Mutating a minibinder against an Actinomyces DUF6597 domain-containing protein

The target is a DUF6597 domain-containing protein from Actinomyces.

Target sequence: MLTETSLGPGAVVWRSQNGAPTKVPADGCVDLIADSGAVWICGPQTRWLRSSATGDQGMLGLRLSAGTALRLLPDCLPELRDQSLSLDSVVSGPPNLRDLMLRAWGSAAPHAELAPLRPALDAPEPWSLLVSRAAAAGLRASEAARRLGCSDRTLRRRMLSTFGYGYATLLRIRRAERARALITVGTDLARARPRRAMPIRPICAGTSRAWWA

Starting binder sequence: MEVELIDSDDVELIEEEPDYVIFEVDDDVFGVRIDGDNVILVAQLGKRRYIERVELDGDDLKIYLYDADE

A model of the two together, with the target as the first chain:
Amino acid sequence: MLTETSLGPGAVVWRSQNGAPTKVPADGCVDLIADSGAVWICGPQTRWLRSSATGDQGMLGLRLSAGTALRLLPDCLPELRDQSLSLDSVVSGPPNLRDLMLRAWGSAAPHAELAPLRPALDAPEPWSLLVSRAAAAGLRASEAARRLGCSDRTLRRRMLSTFGYGYATLLRIRRAERARALITVGTDLARARPRRAMPIRPICAGTSRAWWA
Amino acid sequence: MEVELIDSDDVELIEEEPDYVIFEVDDDVFGVRIDGDNVILVAQLGKRRYIERVELDGDDLKIYLYDADE
């Protein structure tokens, strides 16, 4: 069972208990995960992953947008992309973060145990919000840079330092999120009845070649 | 279901489930769903490529694309 509670504009506390393994789509977010006396940091997730099953003790996570993660863990996001490390391996951040996460893991009210983090969680880095709106609007990189009043090179540099990944990756993540939402509501842009392919392999190669002719 | 994209070298599979697939070709993100005998284009974001036709070969969904911008 998965439960989620918002803890600010860029923060969600979640708990997974007695859950089957699932596919987790890329969300571009950082997760702090407490499980069985250990705390991990899972850096910006830019590819889907398969989660592990969870038992009776469960797993507690704090999911952070990049602008919020930057407030807690400055200067390390690029190195953490698509990686999971023990929180003890990270040299920056609040000194009591591990203890707060472990107390939240053992609590029926994890949002209350994480309350000391609220000042950071309520104040995401402002530029991250602007660029996230540009990506949600579907703007390509050059238009986003122009809208933000910076060069393409400056956009690339700030994306890496703020998010830990580039703008094209953020745009892909946002477009995939929208596609998933459209699938969920049953949108129908076009409909086709697929033709059944013959089991003759040279015909499949000819089909690929034929559309070049 | 497995998805095979024909005539493109720059395909990235973003998400694959038994009844839908999300993938990227160049800057375009496509969402495609299977509903019984129908293949439904649910999303096309970026609008540089289009689906020409779809073939079902056993458990393989073959999607043929063309470039509408050129």

All structures and outcomes here are computed predictions, judged at the interface rather than measured.

The first mutant changes binder glutamate 16, in strand 2, to tyrosine. The starting design, our first incumbent, has no reliable placement on the target, so Glu16 has no known partner. Does predicted binding get worse or better?

Result: Most likely neither. The mutant cannot be placed reliably either, so trading an acid for an aromatic ring reveals no contact. The incumbent stays.

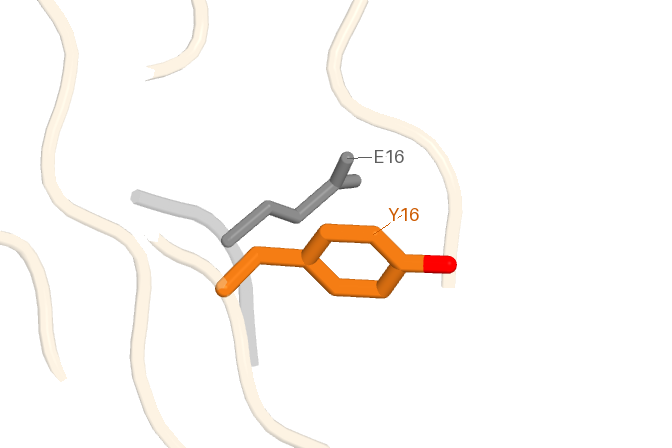
Binder glutamate 16 to tyrosine, with no target residue near enough to draw; close-ups show the old side chain in gray, the new one in orange and target residues in blue. The close-ups each come from a single predicted structure, whose polar contacts are dashed; the description keeps to bonds found in a majority of the models.

Two binder mutations come together: valine 29 to tyrosine in strand 4, and glutamate 52 to glutamine in strand 6. Neither original residue has an assignable contact. How would you characterise the predicted outcome?

Result: Impaired binding is predicted, and both mutations are dropped. The docking remains uncertain, and the cost of the added ring cannot be separated from that of the removed charge.

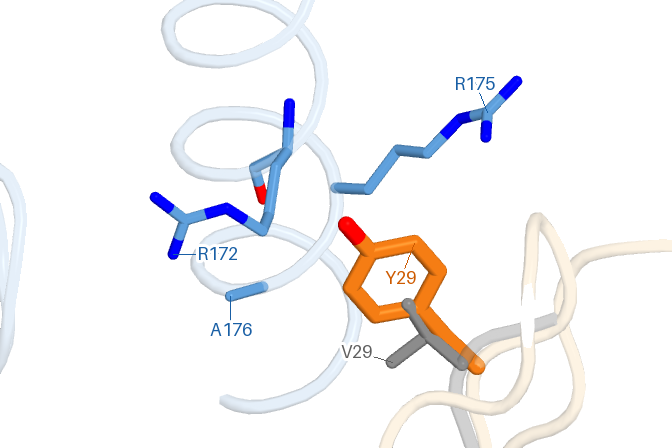
Valine 29 to tyrosine, with the old binder overlaid on the new pose, near target Arg172, Arg175 and Ala176.

Binder glycine 46, a loop residue with no established partner, is changed to glutamate. What does this do to the modelled interaction?

Result: It loosens the modelled interaction and is rejected. No dependable interface appears. Glycine allows backbone angles that other residues resist, so the loop may need that freedom, though this is only an inference.

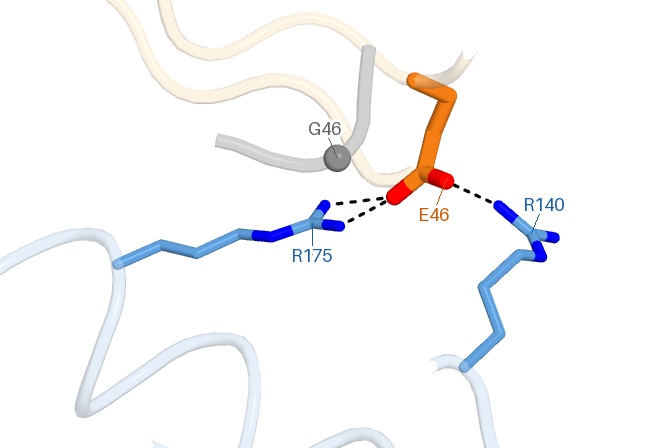
Glycine 46 to glutamate, with the old binder overlaid on the new pose, near target Arg140 and Arg175.

Take binder alanine 43 to leucine, in strand 5, where the alanine's contacts are likewise undetermined. Does predicted binding drop?

Result: Yes, it drops in the prediction, and Ala43 stays. A larger hydrophobic side chain helps only where there is room for it. Crowding is possible, but the pose is too uncertain to show it.

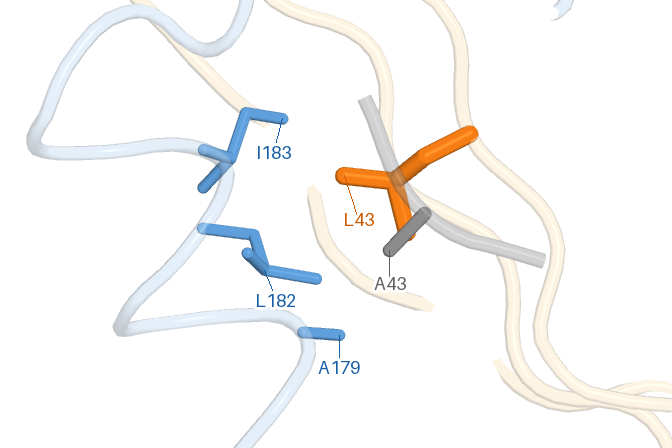
Alanine 43 to leucine, with the old binder overlaid on the new pose, near target Ala179, Leu182 and Ile183.

This mutant pairs binder arginine 53 to lysine, in strand 6, with leucine 65 to tyrosine, in strand 7. What the original residues touch is unknown. Is binding predicted to improve on the incumbent?

Result: No, predicted binding declines, and the pair is discarded. The first mutation keeps a positive charge and the second adds bulk, but without a trustworthy complex neither can be singled out.

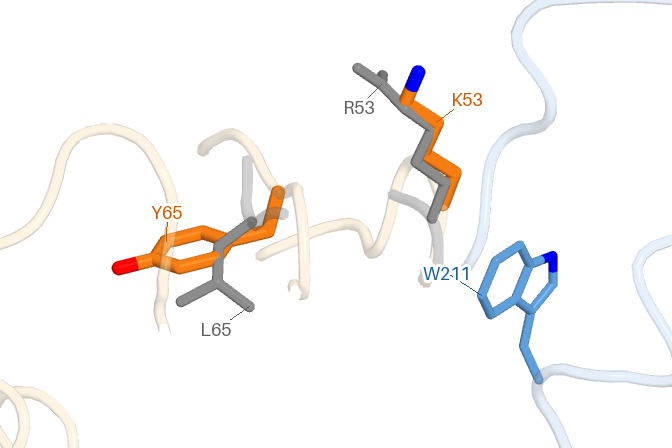
Arginine 53 to lysine and leucine 65 to tyrosine, with the old binder overlaid on the new pose and target Trp211 drawn.

Consider binder aspartate 35 to tryptophan, in strand 4, where the aspartate has no defined target neighbour. Is the prediction a gain, a loss or a wash?

Result: A predicted loss, so Asp35 remains. The large ring brings no convincing binding mode, leaving no contacts to explain the decline.

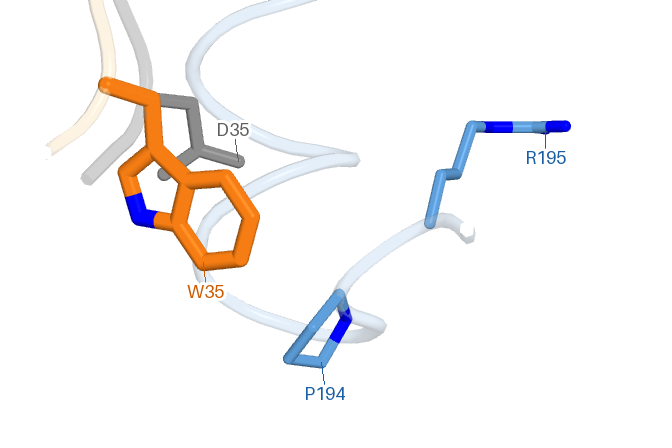
Aspartate 35 to tryptophan, with the old binder overlaid on the new pose, near target Pro194 and Arg195.

Binder aspartate 27, in a loop and without an identifiable partner, becomes glutamate. Does predicted binding get worse or better?

Result: Better, most likely, and by a large margin. The binder now docks in a credible pose, where Glu27 forms a salt bridge with target Arg140 and a hydrogen bond involving backbone with target Arg175. Since the charge is unchanged, the likely explanation is reach: an extra methylene may let the carboxylate meet Arg140 and anchor the loop. This mutant becomes the incumbent.

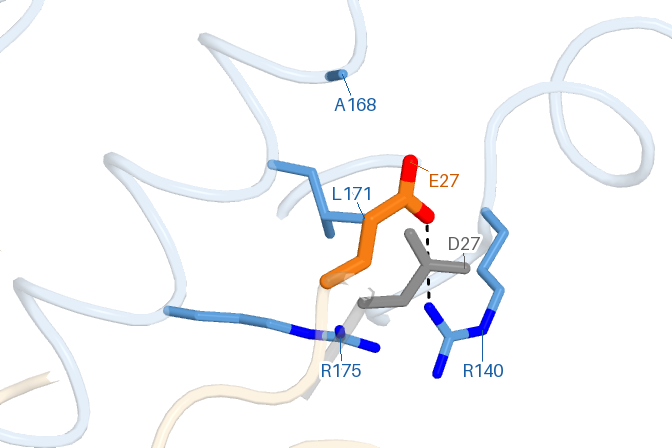
Aspartate 27 to glutamate, with the old binder overlaid on the new pose, among target Arg140, Ala168, Leu171 and Arg175.

Binder isoleucine 51, in strand 6, has no lasting contact with the target. How would you characterise the predicted outcome of isoleucine 51 to valine?

Result: Predicted binding is essentially unchanged, and Ile51 is kept. Val51 also makes no consistent contact. As the pose shifts, binder Gly46 gains a backbone hydrogen bond to target Arg140 and binder Val54 meets target Ala192, while binder Val42 leaves target Thr187. These changes may roughly cancel.

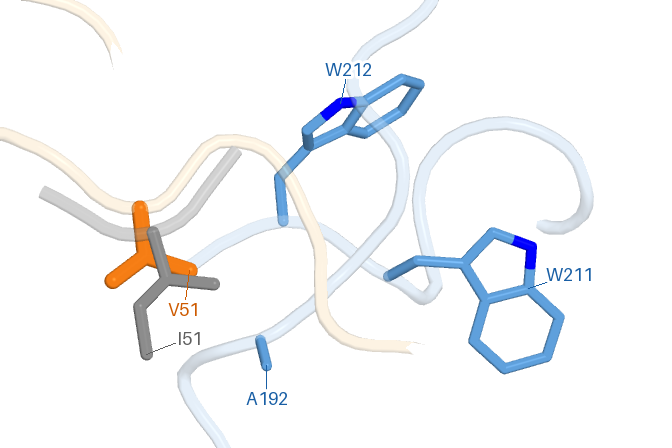
Isoleucine 51 to valine, with target Ala192, Trp211 and Trp212.

Binder aspartate 37, in a loop, only grazes target Ala192, Arg193 and Pro194. What does aspartate 37 to lysine do to the modelled interaction?

Result: It loosens the modelled interaction and is set aside. The binder docks differently, and Lys37 finds no regular partner. A positive charge near Arg193 may be unwelcome, which would explain how even a peripheral residue can disturb the arrangement.

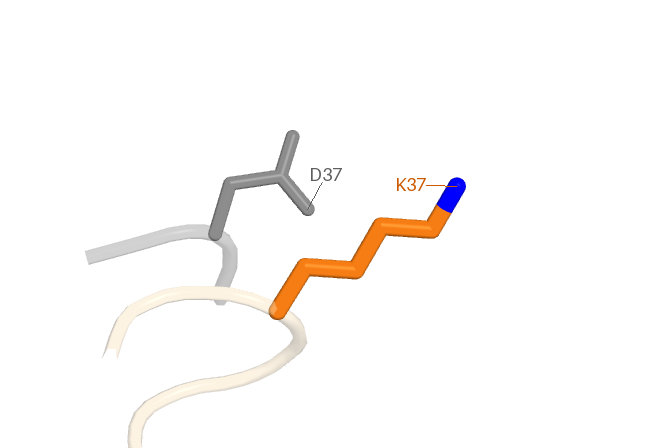
Aspartate 37 to lysine, with no target residue near enough to draw.

Binder lysine 47, another loop residue, lightly brushes target Arg140. With lysine 47 to glutamate, does predicted binding drop?

Result: No, it holds about steady in the prediction, and the incumbent stays. Glu47 still only skims Arg140, with no salt bridge. The pose moves, costing binder Ile40 its packing against target Asp188 and Arg191, and binder Leu41 its backbone hydrogen bond with target Leu189. Reversing the charge is apparently not enough by itself.

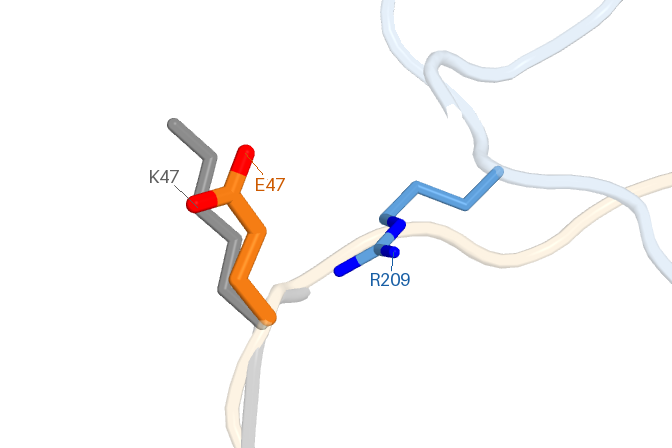
Lysine 47 to glutamate, with the old binder overlaid on the new pose and target Arg209 drawn.

Starting again from binder Lys47 and its glancing contact with target Arg140, the mutation is lysine 47 to aspartate. Is binding predicted to improve on the incumbent?

Result: Yes, predicted binding improves. With a shift in pose, Asp47 forms a salt bridge to Arg140. Glutamate offers the same charge without this benefit, so the shorter side chain probably positions its carboxylate better. Compare position 27, where the longer acid is favored. Asp47 joins Glu27 in the new incumbent.

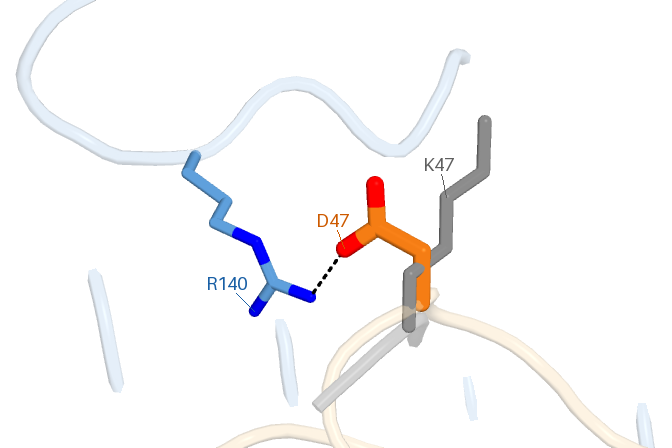
Lysine 47 to aspartate, with target Arg140.

The binder now receives valine 32 to isoleucine, in strand 4, and leucine 41 to proline, in strand 5. Val32 has no persistent target contact. Leu41 pairs its backbone with those of target Leu189 and Ala190, and rests against target Leu189 and Trp212. Is the prediction a gain, a loss or a wash?

Result: A predicted gain, and both mutations enter the incumbent. Ile32 still has no stable partner on the target. Pro41 retains the packing and backbone hydrogen bond with Leu189, presumably bonding through its carbonyl since proline has no amide hydrogen, but gives up Ala190 and Trp212. In the shifted pose, binder Tyr66 settles against target Met198 and binder Val42 parts from target Leu182. Proline might stiffen the strand, or isoleucine might fill out the binder's core, but neither is tested alone.

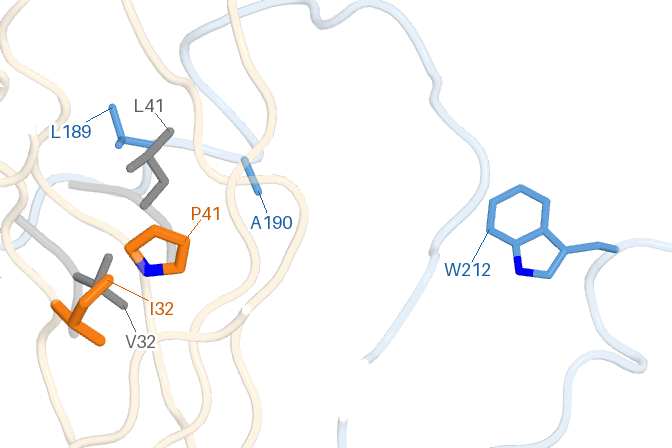
Leucine 41 to proline and valine 32 to isoleucine, with target Leu189, Ala190 and Trp212.

Binder valine 11 lies in a loop and does not consistently reach the target. With valine 11 to leucine, does predicted binding get worse or better?

Result: Most likely neither, so Val11 stays. Leu11 is no more engaged. The pose shifts and binder Tyr66 loses target Met198 at no clear cost, suggesting that this contact is not essential.

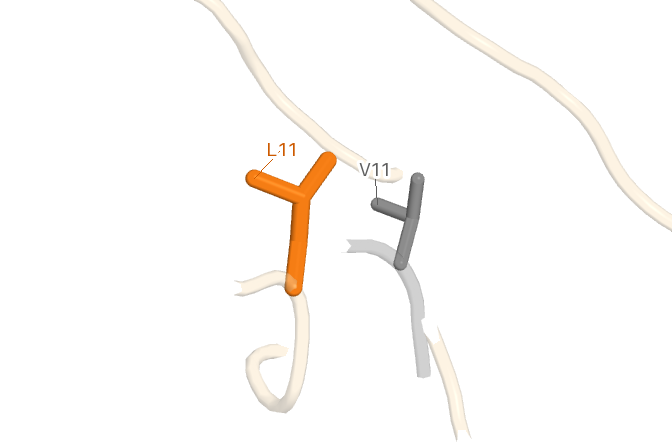
Valine 11 to leucine, with no target residue near enough to draw.

Two binder loop residues change together: arginine 48 to asparagine and glutamate 70 to glutamine. Arg48 lies against target Arg140 despite their matching charges, while Glu70 has no sustained contact. How would you characterise the predicted outcome?

Result: Impaired binding is predicted, and neither mutation is kept. Asn48 scarcely reaches Arg140, and Gln70 remains unengaged. The pose shifts, binder Pro41 loses its hydrogen bond and packing with target Leu189, and binder Val42 loses target Thr187. Arginines can stack, especially with acids nearby, so Arg48 may offer useful packing, though the mutation at position 70 could also contribute.

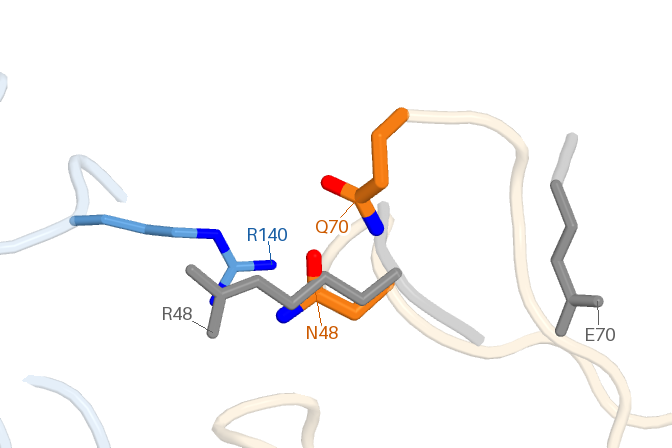
Arginine 48 to asparagine and glutamate 70 to glutamine, with the old binder overlaid on the new pose and target Arg140 drawn.

Binder arginine 49, in strand 6, holds no regular contact with the target. What does arginine 49 to tyrosine do to the modelled interaction?

Result: It loosens the modelled interaction and is rejected. Tyr49 gains no lasting partner, and in the shifted pose its neighbour Arg48 comes away from target Arg140. The effect is probably indirect, and again suggests that this arginine pairing is worth keeping.

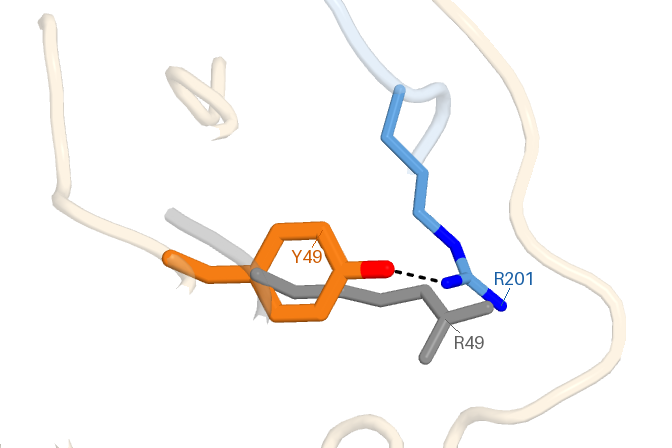
Arginine 49 to tyrosine, with target Arg201.

The best design overall carries aspartate 27 to glutamate, valine 32 to isoleucine, leucine 41 to proline and lysine 47 to aspartate. Its predicted binding is far better than that of the start, and its interface is modelled with confidence.

Final binder sequence: MEVELIDSDDVELIEEEPDYVIFEVDEDVFGIRIDGDNVIPVAQLGDRRYIERVELDGDDLKIYLYDADE

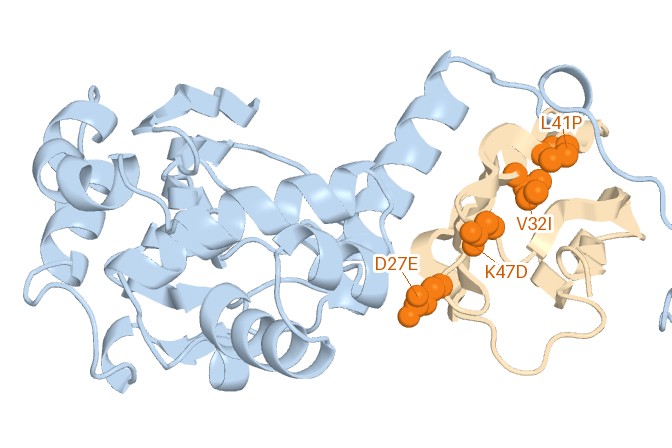
The whole final complex, with the target in pale blue, the binder in pale orange and side chains that differ from the start as orange spheres.

What does this target want from a binder? The predictions favor, above all, acids of suitable length around target Arg140: glutamate at binder position 27 and aspartate at 47, alongside Asp28 and the packing of Arg48. Further acids form salt bridges in the final model, with binder Glu12 and Glu24 meeting target Arg172, Glu15 meeting Arg180, and Glu17 meeting Lys23.

The predictions also favor hydrophobic cover for the target helix running through Arg175, Ala176, Ala179, Leu182 and Ile183, supplied by binder Ile14, Tyr20, Ile22, Val29, Val42, Ala43 and Leu45. Beside it, binder Ile40 rests on target Asp188, and binder Pro41, adopted together with Ile32, packs and pairs its backbone with target Leu189. Most of these positions are never varied alone, so their roles rest on the modelled structure.

The predictions argue against lysine at binder position 37, tyrosine at 49 and, less firmly, removing Arg48. Tryptophan at 35, leucine at 43 and glutamate at 46 also fare worse, though only in designs whose docking is uncertain. At Arg140, they favor choosing an acid for its reach as well as its charge.